The target is a GNAT family N-acetyltransferase from Enterobacterales, one of a group of enzymes that transfer acetyl groups from acetyl-CoA. Its binding site comprises an exposed strand near the N-terminus, a largely hydrophobic sheet surface, and neighbouring loops and helices. A 74-residue minibinder meets this site with a strand, two helices and a long loop.

Target sequence: SLPVFVCSEGNKICGFCVFKEDKESIEIIAINALISRKGIGLTLIDEVKRYAVAHGKMEIKLTTTNENLGAIVFYKKMGFNLYSVDVDAVTKARMIKPSIPLFSEEGVLIKDELHFSFAFNNKPNHIK

Starting binder: MLKNIKIEFVRIKSKEELKELVIAALRNGDKPAFGVSPVYADVPILGPDEEIDEELDEQLDEVAEEIYKEQNKN

Structure prediction before any mutation:
Amino acid sequence: SLPVFVCSEGNKICGFCVFKEDKESIEIIAINALISRKGIGLTLIDEVKRYAVAHGKMEIKLTTTNENLGAIVFYKKMGFNLYSVDVDAVTKARMIKPSIPLFSEEGVLIKDELHFSFAFNNKPNHIK
Amino acid sequence: MLKNIKIEFVRIKSKEELKELVIAALRNGDKPAFGVSPVYADVPILGPDEEIDEELDEQLDEVAEEIYKEQNKN
């Protein structure tokens, strides 16, 4: 089964976050939320952070791609740090799955995977 | 308790349940939604009552399948 946080407003689903658990970390597999102007993404990430703390996890990891500028800005705002770039990982994946788009709507070539993490050991003292 | 944002923890047991979740979320988006994989880059935002033709339905099947496989890959 897939662990998922589901966000609802009234009876309507407004976002979700699918993740998997390792011994020491959580990896966000997919997140669907409004970017930048609503608190839905923040709320979902906060729930994952609370879950991680409650279950003794040391970090949260995720992967996005070079053209997804909204996600990159969002994750940096949420305290995630880029720690690794797999150059041309998407280019190679497209050789196996040609249906992967070559360009974003903005005309950016989709080519690299960017790996982000949030580590709990660098938190400041509590902020009330 | 007024109309509120509510977060629930659930365990989804099938690709079909995940597909329903993806569709529901896309119908309620008035801003772009995003995924973590470029496989999802072409998935449109859906209007609340927008019809899902056969081609889009197959695309959403693939999105759900990729998310489901990725979780189970380790």

All structures and binding outcomes here are computed rather than measured. Each mutant is built on and compared with the reference, the best design so far. Changes are always to the binder.

## Positions 21, 22, 25 and 67

The first mutant has phenylalanine in place of Leu21, isoleucine in place of Val22, threonine in place of Ala25 and arginine in place of Ile67. Originally, the first three share target Phe16, while Ile67 touches target Val18 and Ala30. Predicted affinity falls sharply. Thr25 meets target Asn32 and Leu34, but Ile22 and Arg67 disengage. Crowding and a charge on a hydrophobic patch may both contribute.

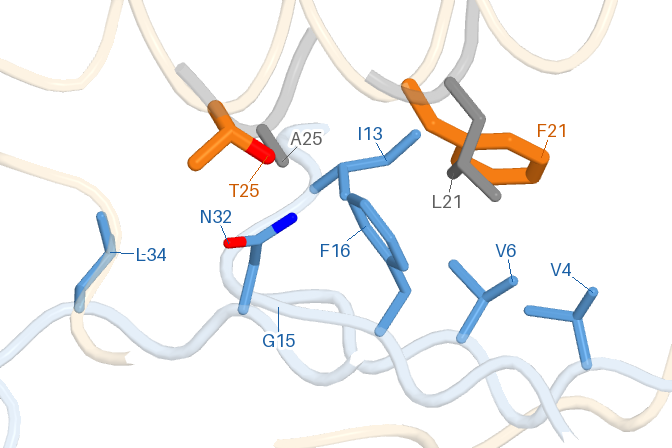
Phenylalanine in place of Leu21 and threonine in place of Ala25 (old side chains gray, new orange), with target Val6, Ile13 and Phe16 (blue). These views use one predicted model apiece and draw its polar contacts as dashes; the discussion ignores those that don't recur across predictions.

## Position 34

Isoleucine in place of Phe34 removes a ring lying against target Ile31, Ala71 and Phe74. This mutant roughly matches the reference in modelled binding and is not kept. Ile34 touches target Ile31, Phe74 and Tyr75, suggesting that aliphatic bulk also serves here.

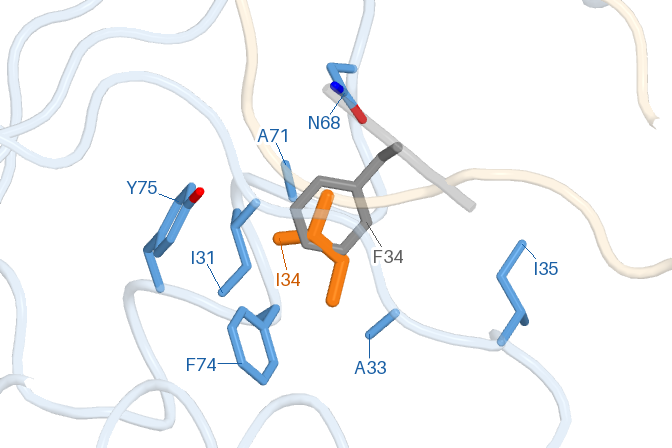
Isoleucine in place of Phe34, with target Ile31, Phe74 and Tyr75.

## Position 9

Aspartate in place of Phe9 alters a strand residue that contacts target Pro3, Phe5, Phe19 and Tyr51. The complex is expected to form less readily. Of those partners only Phe5 remains, probably because a short, charged side chain cannot cover an aromatic cluster.

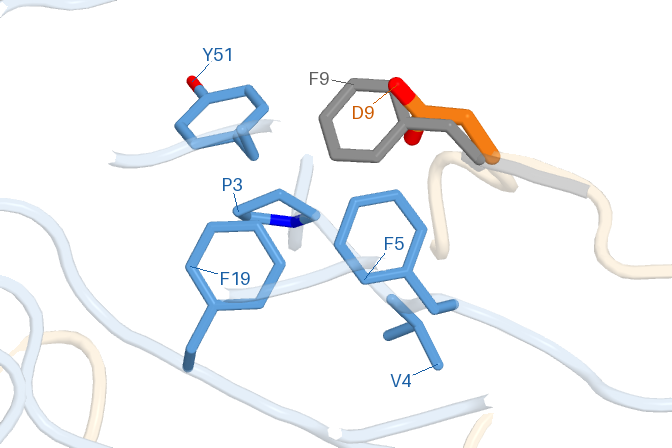
Aspartate in place of Phe9, with target Phe5, Phe19 and Tyr51.

## Position 30

Alanine in place of Asp30 shortens a loop residue that grazes target Leu34. By prediction, this mutant may well bind more tightly, and it becomes the reference. Ala30 nestles against target Cys14, Ala33 and Leu34, with a backbone hydrogen bond to target Asn32. Removing the charge probably lets the loop settle onto this nonpolar surface.

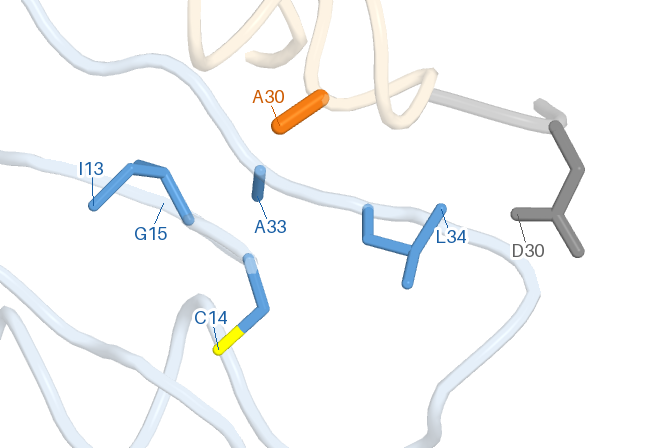
Alanine in place of Asp30, with the old binder overlaid on the new pose, near target Cys14, Ala33 and Leu34.

## Position 32

Glutamate stands in place of Pro32, which rests on target Asn32. Computation places it about level with the reference, so proline stays. Glu32 touches target Ile35 and pairs backbones with target Ala33, gains perhaps offset by greater loop flexibility.

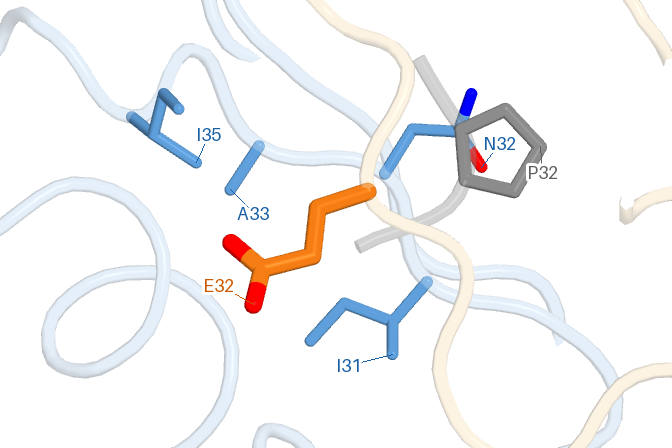
Glutamate in place of Pro32, with target Asn32, Ala33 and Ile35.

## Positions 32 and 71

Lysine in place of Pro32 accompanies alanine in place of Gln71; the old residues touch target Asn32 and Leu2, respectively. The computed verdict is improved binding, and both changes carry forward. Ala71 retains its partner, Lys32 makes only glancing contact, and binder Ala24 regains target Ile13. These contacts do not clearly explain the gain.

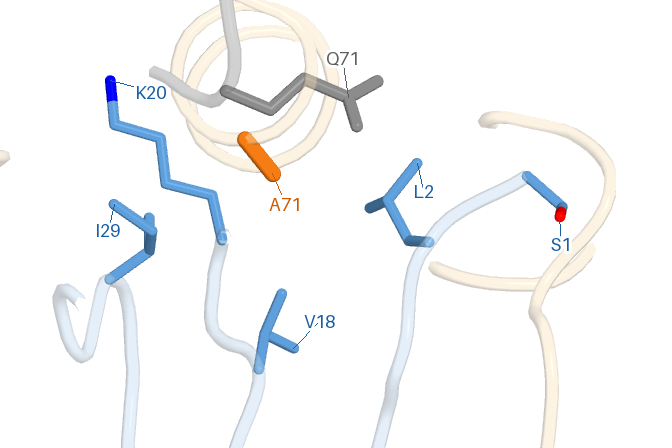
Alanine in place of Gln71, with target Leu2 and Lys20.

## Positions 12 and 68

This mutant has leucine in place of Ile12 and tryptophan in place of Tyr68. Ile12 touches target Val4 and pairs backbones with target Leu2, on which Tyr68 leans. Predicted affinity stays about level, and the reference stands. Both replacements preserve these contacts, as seems reasonable for conservative changes.

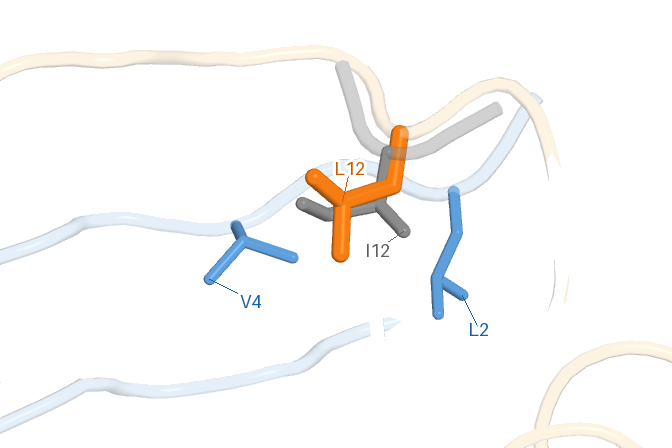
Leucine in place of Ile12, with target Leu2 and Val4.

## Positions 2, 21, 62 and 73

The binder takes glutamine in place of Leu2, serine in place of Leu21, threonine in place of Glu62 and leucine in place of Lys73. On the target, the old residues respectively touch Gly39, cover Val6, Ile13 and Phe16, form a salt bridge with Lys97, and skim Lys20. This mutant greatly underperforms the reference in modelled binding. Gln2 and Thr62 lose their partners, and Ser21 scarcely reaches the target. Lost hydrophobic burial and charge pairing are both plausible causes.

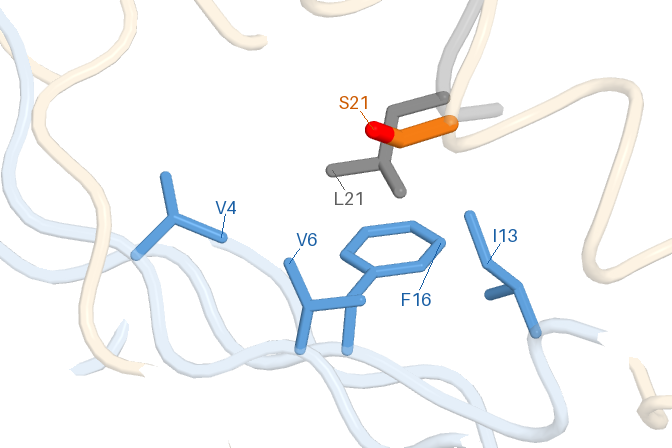
Serine in place of Leu21, with target Val6, Ile13 and Phe16.

## Position 28

Aspartate stands in place of Asn28, which touches target Lys12 and Ile13 and hydrogen-bonds to the latter's backbone. The complex is predicted to form less readily. Asp28 gains a salt bridge with target Arg37, but the hydrogen bond disappears and binder Ala30 loosens. A likely reason is that a carboxylate, unlike an amide, cannot donate hydrogen bonds.

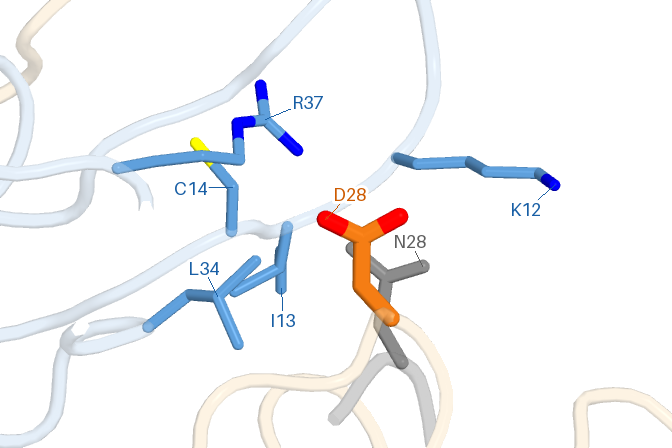
Aspartate in place of Asn28, with target Ile13, Cys14 and Arg37.

## Positions 5 and 29

Glutamate in place of Ile5 joins isoleucine in place of Gly29. Ile5 contacts target Glu9 and Ile40, while Gly29 brushes the target loop around Leu34. The model suggests this mutant may well bind far less tightly. Glu5 lies near the like charge of target Glu9, and Ile29 takes over target Cys14 from binder Ala30, so repulsion and crowding may combine.

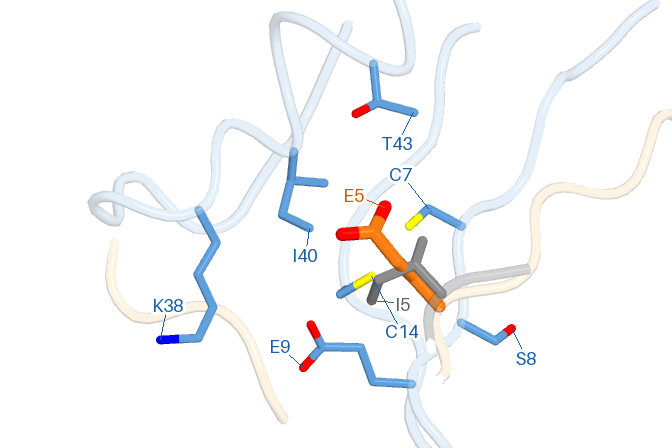
Glutamate in place of Ile5, with target Glu9 and Ile40.

## Positions 5, 9, 31 and 32

The changes are leucine in place of Ile5, proline in place of Phe9, glycine in place of Lys31 and glutamate in place of Lys32. Beforehand, Ile5 touches target Glu9 and Ile40, Phe9 covers the aromatic cluster, Lys31 pairs backbones with target Ala33, and Lys32 makes little contact. Computation ranks this mutant below the reference. Leu5 keeps its partners and Glu32 assumes the backbone pairing, but Pro9 retains only target Phe5, again suggesting a cost for losing the aromatic ring.

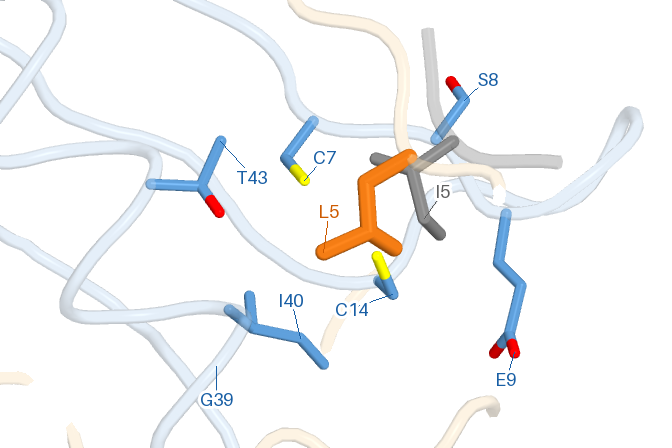
Leucine in place of Ile5, with target Cys7, Glu9 and Ile40.

## Positions 8, 9, 21 and 66

This mutant has alanine in place of Glu8, arginine in place of Phe9, glycine in place of Leu21 and aspartate in place of Glu66. The originals engage the target's Val6 backbone, aromatic cluster, Phe16 patch and Lys97, respectively. The predicted verdict is greatly reduced binding. The model cannot place the binder reliably, possibly because two hydrophobic anchors vanish together.

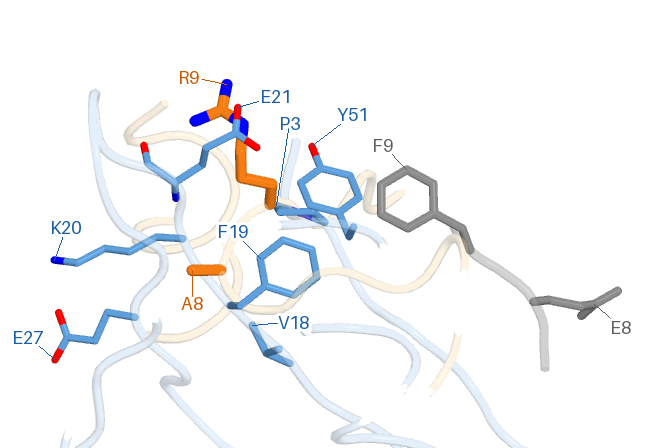
Arginine in place of Phe9 and alanine in place of Glu8, overlaid on the reference pose, with target Pro3, Phe19 and Tyr51.

## Positions 70 and 71

Aspartate in place of Glu70 accompanies serine in place of Ala71. Glu70 touches target Ile29, close to target Glu27, while Ala71 meets target Leu2. Predicted affinity falls. Asp70 escapes the like charge but loses Ile29, and Ser71 keeps its partner. Shorter reach or added polarity may be responsible.

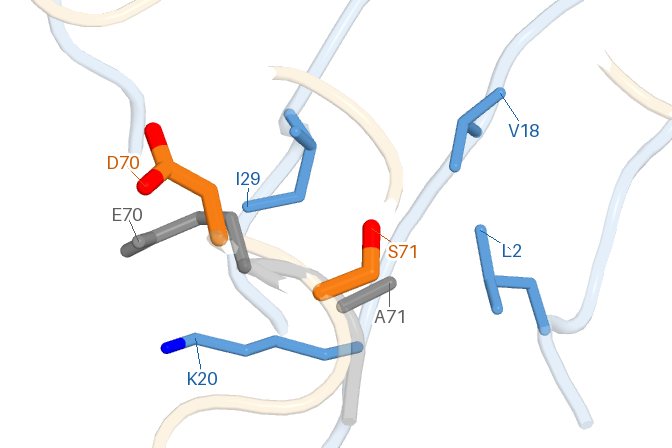
Serine in place of Ala71 and aspartate in place of Glu70, with target Leu2, Lys20 and Ile29.

## Positions 21 and 72

Phenylalanine in place of Leu21 joins threonine in place of Asn72. Leu21 covers target Val6, Ile13 and Phe16; Asn72 grazes target Leu2. In modelled binding, this mutant trails the reference by a wide margin. Thr72 settles against target Leu2, but Phe21 loses target Phe16, suggesting that the larger ring fits poorly.

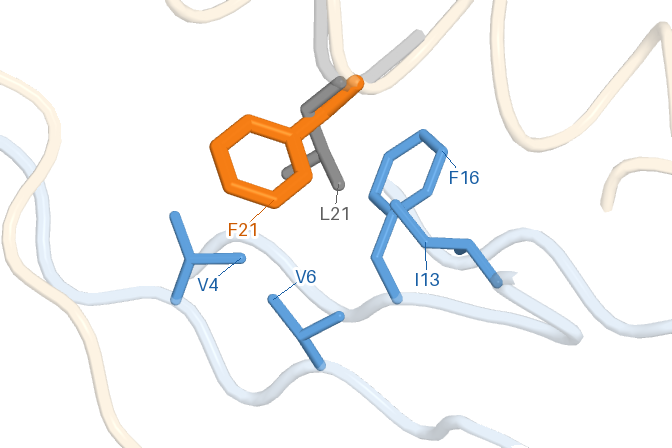
Phenylalanine in place of Leu21, with target Val6, Ile13 and Phe16.

## Positions 12, 37, 39 and 68

Leucine in place of Ile12 and tryptophan in place of Tyr68, both beside target Leu2, return with asparagine in place of Ser37 and glycine in place of Val39. Ser37 has no stable partner, and Val39 skims target Lys97. The complex is expected to form more readily, and all four changes are kept. Asn37 remains free, while Gly39 forms a backbone hydrogen bond with target Lys97. Since the first pair was neutral alone, the loop changes probably contribute, perhaps through glycine's backbone freedom.

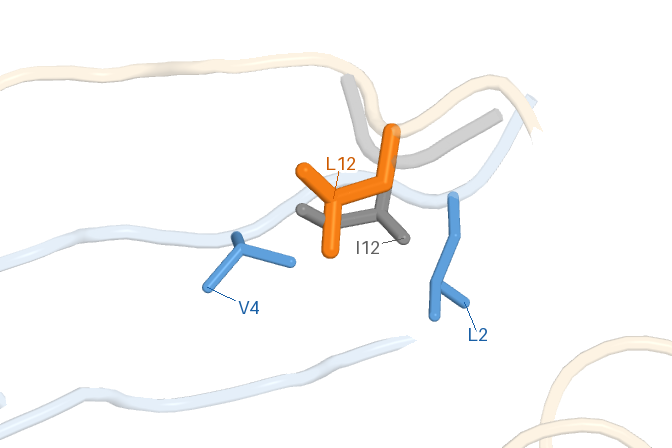
Leucine in place of Ile12, with target Leu2 and Val4.

## Positions 4, 29, 30 and 34

The binder takes isoleucine in place of Asn4, leucine in place of Gly29, serine in place of Ala30 and isoleucine in place of Phe34. Asn4 and Gly29 make marginal contact, Ala30 sits against target Cys14, Ala33 and Leu34, and Phe34's partners include target Phe74 and Tyr75. By prediction, this mutant may well bind less tightly. Ile4 pairs backbones with target Gly10, but Ser30 detaches and Ile34 nearly does. Isoleucine at 34 was tolerated earlier, so its altered surroundings may be what dislodges the loop.

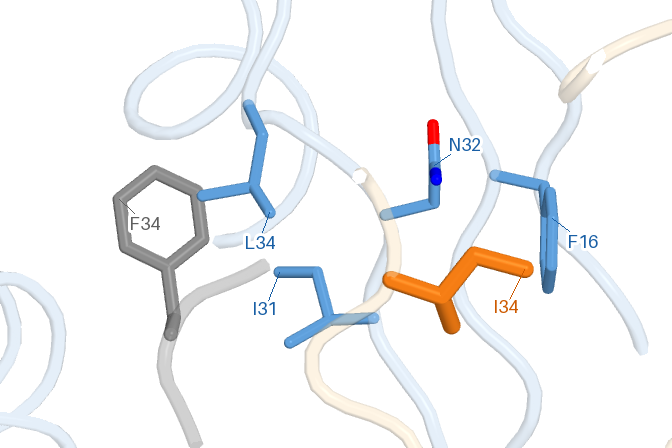
Isoleucine in place of Phe34, with the old binder overlaid on the new pose, near target Ile31 and Asn32.

## What the predictions favor

The best design, predicted to bind far better than the start, combines Leu12, Ala30, Lys32, Asn37, Gly39, Trp68 and Ala71.

Final binder: MLKNIKIEFVRLKSKEELKELVIAALRNGAKKAFGVNPGYADVPILGPDEEIDEELDEQLDEVAEEIWKEANKN

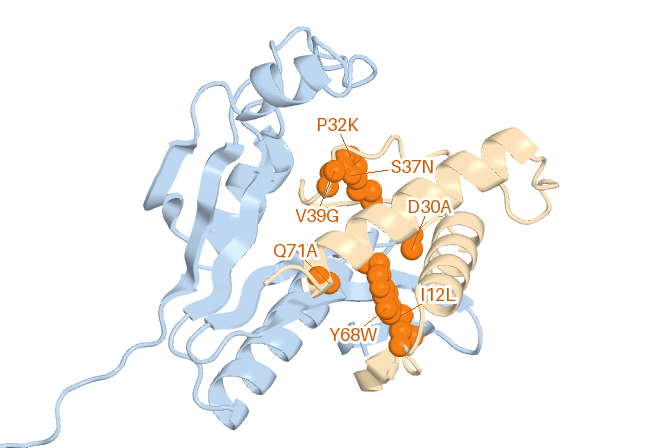
The final complex, with the target pale blue, the binder pale orange and side chains differing from the start as orange spheres.

The predictions favor a binder strand that pairs with the target's N-terminal backbone and presents an aromatic ring at position 9 to target Phe5, Phe19 and Tyr51. In the binder's helices, they favor leucine at 21 and an amide at 28, and, less certainly, a hydrophobic residue at 67, glutamate at 70 and alanine at 71. The binder's loop fares best with a small nonpolar residue at 30, hydrophobic bulk at 34 and probably glycine at 29 and 39.

They disfavor aspartate at binder positions 9, 28 and 30. Combined changes also caution against a negative charge at 5, arginine at 67, and either an aromatic or a much smaller side chain at 21.